Q: A lone tryptophan sits in a helix at this site on the NIF system FeS cluster assembly NifU N-terminal domain-containing protein. The binder is a 68-residue minibinder.

Target: MTGYEEVILDHWRHPRNKGRLPSPDASAVEANPLCGDVVRIELAIHDGRVHDVRFEGEGCAISLAAASLLTELVQGKSVAEAAAVTDEALLSALGGVVRTRLSCALLPLRALRKALGATPHPRQ

Starting binder: NNMTPAELDREFERLFRELERKIDRYLANGRTRADFDAILSLEGEIFNMATKKHRDRMWDYIFRRLRN

Backbone model:
């Protein structure tokens, strides 16, 4: 059994951090207009760190597995570390993703970046 | 899109049989990366065209067949 199957199936079958936060500090939704996948990321930020993170969504296996894995990558990290997660880092953690599925795999990261831009650091 | 419910059911069943064959191949041929990617590509195609009932059935099947 190879490792790439294990990561995607594990996170798809047993999603981590799925659900909603009772009082998120930031929340964002992203949609993939090509296929209709939708992912929401919610963050609780304490002392500049991602204290808690949740996701929900409707999407293909890759989108949902990527969302689950991404929440584990950023749980407990500083906001700066969470913001620094690259496309390549997420794709590599998934075991690689064929080019035609990149938009599905990266949708949760787009939602995370949008949520991080909406953290309680208001700009007017 | 333009499919009647009966036409949509028939197309889902056709794609689902193809999914069954891809899973059979993946399991029989040593769980190669290429065969796994083919399963995920077809899953995405079905997800995009299918009803919720179709999606639930497809996902239940995949999870049963590809248990760790």
């Amino acid at each position: 059994m190879t490792g790439y199957e294990e990561v995607i199936l594990d996170h798809w079958r047993h999603p981590r951090n799925k659900g909603r936060l009772p009082s998120p500090d930031a929340s964002a939704v992203e949609a993939n207009p090509l296929c209709g996948d939708v992912v929401r990321i919610e963050l609780a930020i304490h002392d500049g760190r991602v204290h808690d993170v949740r996701f929900e969504g409707e999407g293909c296996a890759i989108s949902l597995a990527a969302a689950s894995l991404l929440t584990e990558l950023v749980q407990g990290k500083s906001v700066a570390e969470a913001a620094a997660v690259t496309d390549e880092a997420l794709l590599s953690a998934l075991g690689g993703v064929v080019r035609t599925r990149l938009s599905c795999a990266l949708l949760p990261l787009r939602a995370l970046r949008k949520a991080l831009g909406a953290t309680p650091h208001p700009r007017q | 899109n333009n499919m009647t419910p009966a036409e949509l059911d028939r197309e889902f069943e056709r794609l689902f049989r193809e999914l069954e064959r891809k899973i059979d191949r993946y399991l029989a041929n040593g769980r190669t990366r290429a065969d796994f990617d083919a399963i995920l590509s077809l899953e995405g195609e079905i997800f995009n065209m299918a009803t919720k009932k179709h999606r639930d059935r497809m996902w239940d099947y995949i999870f049963r067949r590809l248990r760790n």

How are its mutants judged?

A: Every structure and effect described here comes from computational prediction rather than measurement. Each mutant is compared with the parent, the best design so far.

Q: If R67->M goes into the binder, is the complex more or less stable?

A: Far more stable, by prediction, so this becomes the parent. In the binder's tail, R67 sits near target R13, a like charge. Methionine plausibly relieves that repulsion, and it rests against target L9. The pose also shifts, so the benefit may not be purely local.

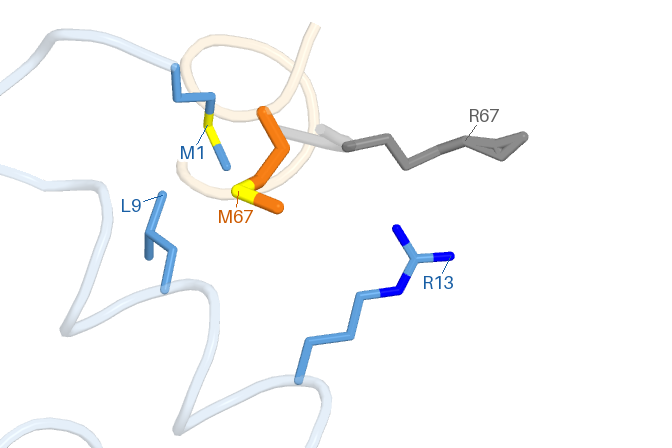
R67->M near target L9 and R13, with the old side chain gray, the new one orange and target residues blue. Throughout, dashed lines are the polar contacts of just the one model drawn; a bond that most other predictions lack is treated as absent in the text.

Q: Is binding impaired by F63->I?

A: Yes, severely in the prediction. Both side chains reach from helix 3 to target W12 and R13, so the contacts don't explain it. A flat ring may fit there better than a branched chain.

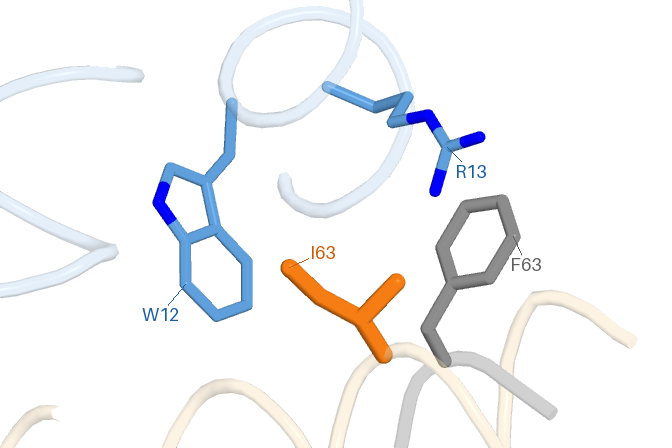
F63->I beside target W12 and R13.

Q: How does the mutant with Y26->I, F36->Y and M67->K stack up against the parent?

A: Far behind on predicted binding, with no reliable placement. Isoleucine cannot make Y26's hydrogen bonds to target Y4 and E5, tyrosine adds a hydroxyl where F36 meets those residues, and lysine returns positive charge to the tail. Any of these could be responsible.

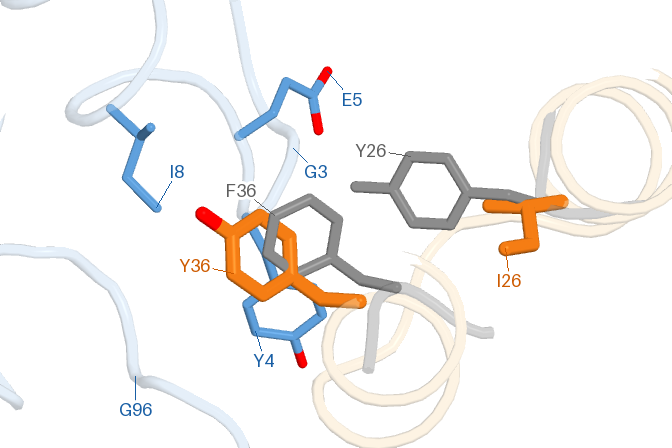
F36->Y and Y26->I laid onto the parent's pose, near target Y4, E5 and I8.

Q: What happens to binding with L40->M and E45->D?

A: It is predicted to go up, and both helix 2 swaps carry forward. E45 has no steady partner, whereas the shorter aspartate forms a salt bridge with target R101. Position 40 keeps target I62 but leaves V97, V98 and R101, while binder F36 gains target I8 and L9. Neither swap can take sole credit.

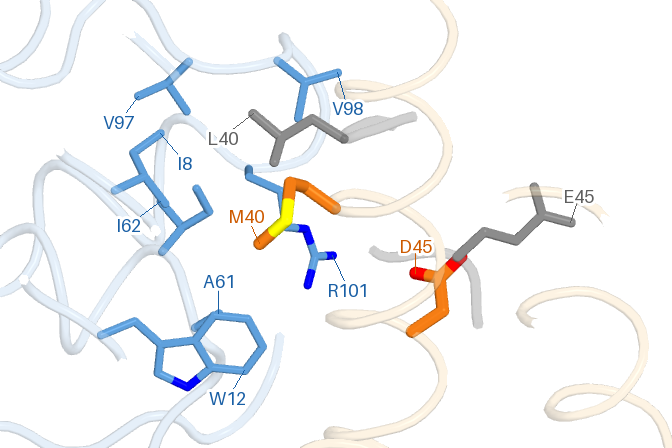
L40->M and E45->D with target I62, V97, V98 and R101.

Q: What is the net effect of D56->K?

A: A net loss in computed binding. Neither residue at this helix 3 position steadily touches the target. Binder E43 slips off target C60, but the cause of the loss is unclear.

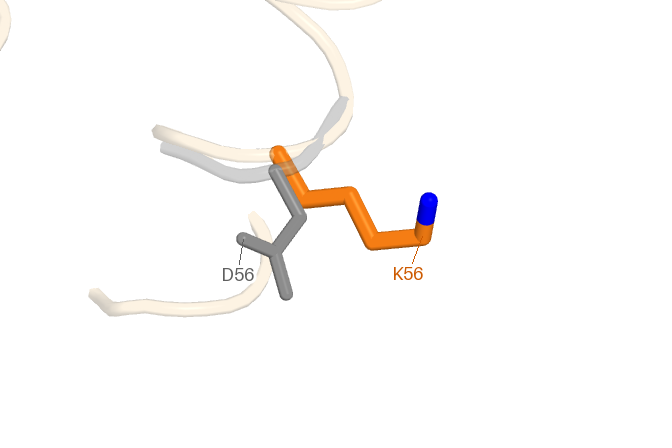
D56->K, with no target residue close enough to draw.

Q: Would S41->D, F47->W and W59->N make the complex more or less stable?

A: Less stable, as modelled. D41 adds a salt bridge to target R101, and W47 covers the same target stretch as F47, E58 to C60. On helix 3, N59 keeps target W12 but loses C60 and L64, so lost packing may outweigh the new charge pair.

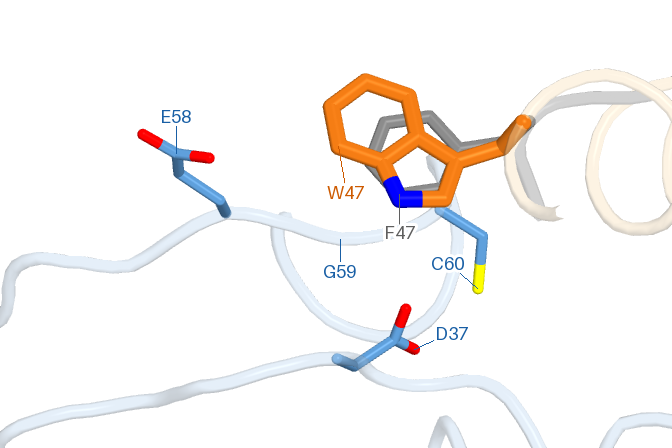
F47->W against target E58, G59 and C60.

Q: Does S41->D together with N48->A and I62->M impair binding?

A: Not at all; predicted binding is enhanced, and this is the new parent. D41 keeps serine's hydrogen bond to target T100 and adds the bridge to R101. A48 still touches target C35, and M62 target W12. The bridge is a plausible reason, though it isn't isolated here.

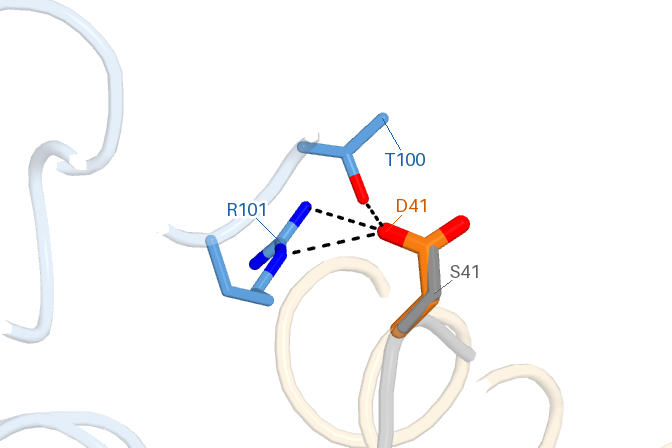
S41->D beside target T100 and R101.

Q: Where does the M67->Y mutant stand against the parent?

A: Roughly level in predicted binding, so methionine stays. Both lie against target L9, W12 and R13. Tyrosine adds a hydrogen bond to the L9 backbone, perhaps offset by binder Y26 losing its bond to target E5.

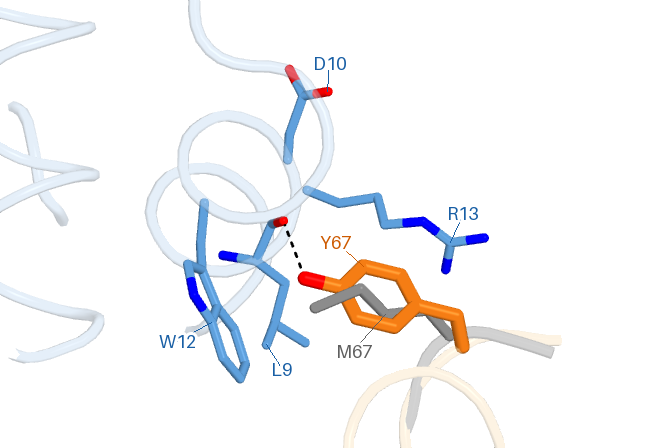
M67->Y among target L9, W12 and R13.

Q: What does E43->R do to binding?

A: It is expected to fall sharply, and no dependable pose emerges. E43, on helix 2, sits against target C60 and A61 and hydrogen-bonds to the A61 backbone. A carboxylate suits a backbone NH at the start of a helix; arginine cannot accept that bond and may repel target R101.

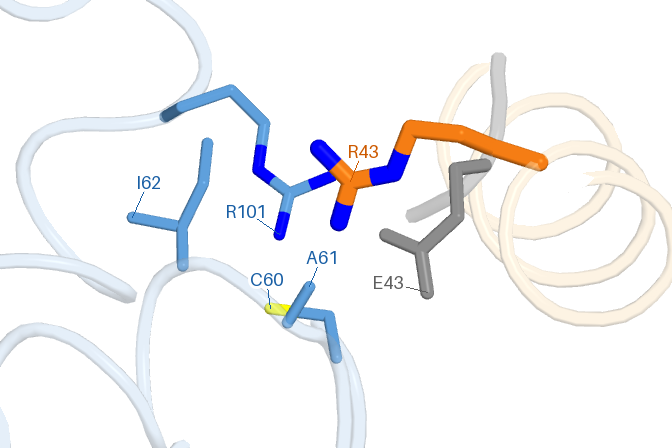
E43->R near target C60, A61 and R101.

Q: What is the net result of D41->Y?

A: A large loss in predicted binding. Tyrosine leans on target T100 but gives up both the hydrogen bond to it and the salt bridge with R101. This target loop appears to prefer a small acid to a bulky ring.

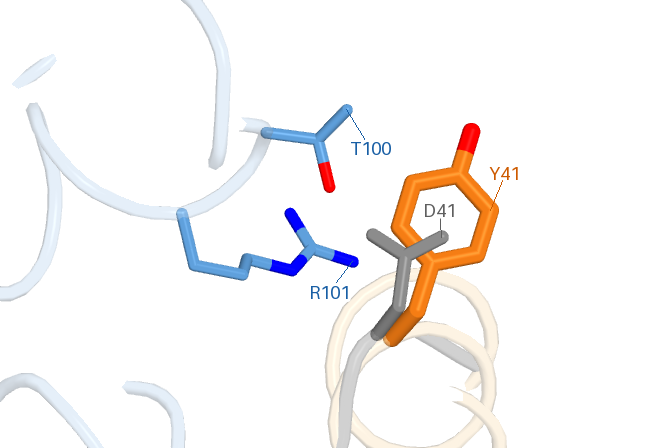
D41->Y beside target T100 and R101.

Q: With F47->T and W59->I, is the complex more or less stable?

A: Less stable, by computation. Both side chains shrink: position 47 loses target E58, and position 59 loses target L64. Binder M40 also comes away from target I62. Thinner packing is a likely cause, though the swaps can't be separated.

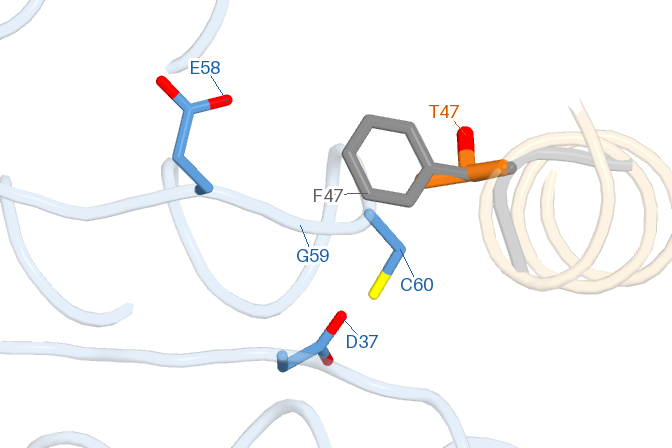
F47->T near target E58, G59 and C60.

Q: Is binding hurt by F47->W with M67->E?

A: No, it's predicted to be preserved, and the parent stays. W47 adds a hydrogen bond to the target G59 backbone, while E67 leaves target L9 and W12 and only grazes R13. A gain and a loss may cancel, or both may be minor.

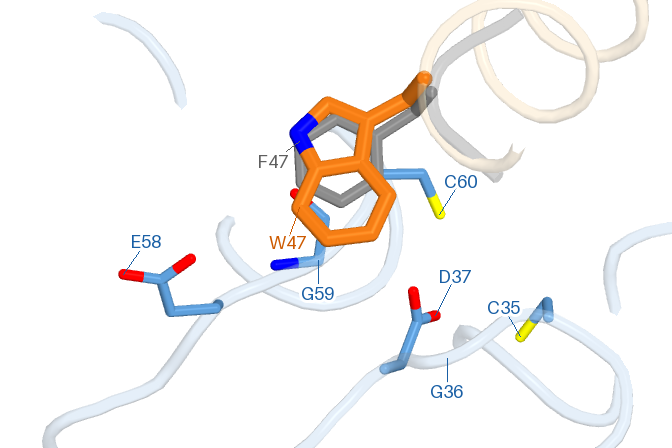
F47->W alongside target E58, G59 and C60.

Q: How does the mutant with D37->E and M40->I compare with the parent?

A: Behind it on modelled binding. On helix 2, E37 keeps target V98 and reaches Y4, and I40 still meets target I62. However, binder R31, T32 and R33 lose their backbone hydrogen bonds to target Y4, which may cost more than the added contact returns.

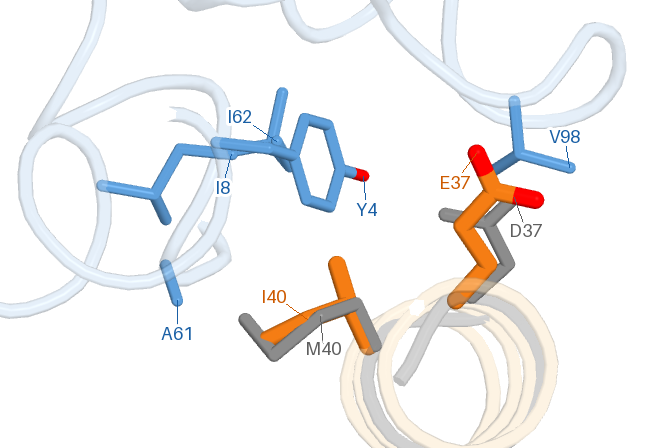
M40->I and D37->E with target Y4, I62 and V98.

Q: What becomes of binding with R31->Y, D41->L and F47->L?

A: It drops steeply in the prediction, leaving no trustworthy pose. Leucine cannot reproduce D41's polar bonds to target T100 and R101, which fits the result for tyrosine there. But the F47 ring also goes, and loop residue 31 changes beside target Y4, so the blame is uncertain.

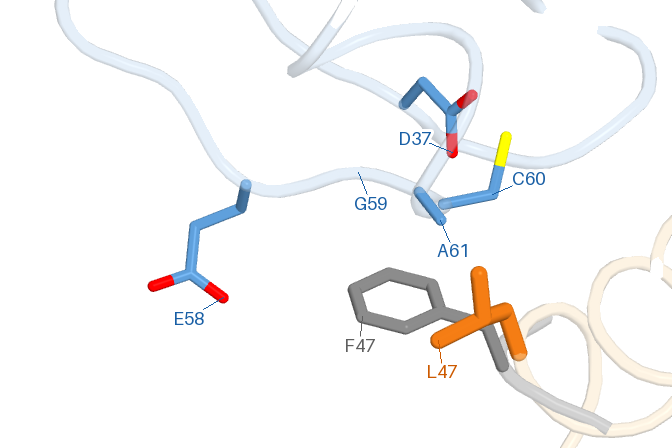
F47->L laid onto the parent's pose, near target E58, G59 and C60.

Q: What is the net effect of W59->N alone?

A: A net loss in expected binding. Asparagine keeps target W12 but not L64, and binder M67 also loses target W12. Every mutant that shrinks W59 gives up target L64 and falls behind, suggesting that the large ring is needed to span this patch.

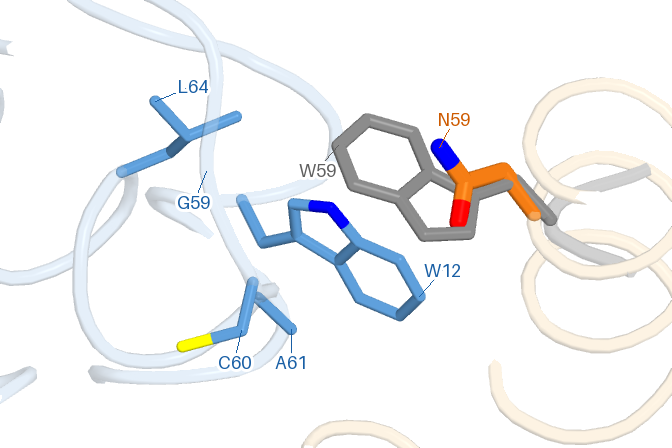
W59->N near target W12 and L64.

Q: If R33->S and E43->L go in, does the complex become more or less stable?

A: Far less stable, the prediction says, with no convincing arrangement. In the parent, R33 on helix 2 lies against target Y4 and hydrogen-bonds to the backbone of G95 and G96. Serine is probably too short for that, and leucine cannot accept E43's bond from target A61. Either loss could matter.

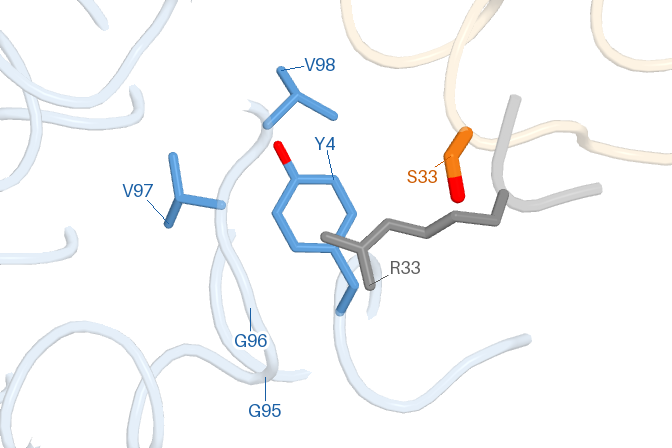
R33->S beside target Y4, G95 and G96.

Q: Do R31->Y, T32->Y and D45->W impair binding?

A: Yes, predicted binding is badly impaired. The loop tyrosines merely brush target E5, and the backbone bonds from those positions to target Y4 disappear. W45 finds no steady partner, and neither it nor D41 bridges to target R101, although binder E43 now does. Both regions are disturbed, so no single swap explains it.

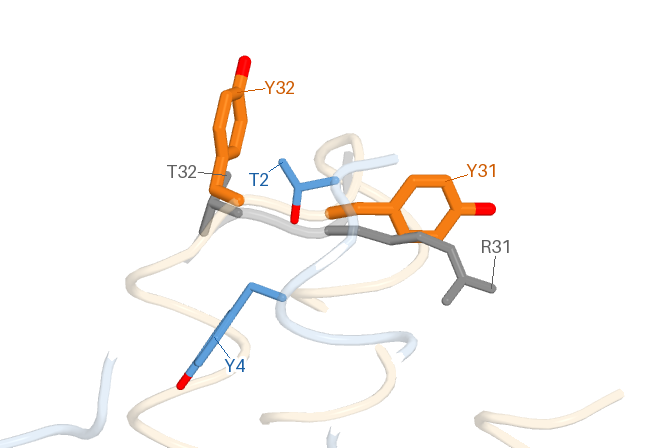
R31->Y and T32->Y near target T2 and Y4.

Q: Which design comes out best overall?

A: The one carrying L40->M, S41->D, E45->D, N48->A, I62->M and R67->M. Its predicted binding is far better than the start's, and its interface is modelled with confidence.

Final binder: NNMTPAELDREFERLFRELERKIDRYLANGRTRADFDAIMDLEGDIFAMATKKHRDRMWDYMFRRLMN

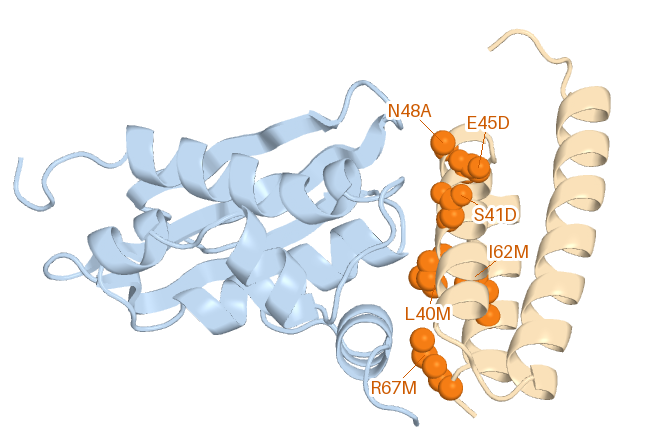
The whole final complex, target pale blue and binder pale orange, with side chains that differ from the start as orange spheres.

Q: So what does this target want from a binder?

A: The predictions favor acids along helix 2: aspartates at 41 and 45 facing target R101, and glutamate at 43 for the target A61 backbone. They favor large aromatics on helix 3, with W59 spanning target W12 and L64, and F63 against target W12 and R13.

With less certainty, since those swaps come in groups, they favor an aromatic at 47 over target E58 to C60, and keeping binder Y26, F36 and residues 31 to 33 around target Y4 and E5. At 67, methionine and tyrosine serve about equally. The things to avoid are positive charge at 43 or 67, lysine at 56, smaller side chains at 59 or 63, and bulky uncharged replacements for the acids.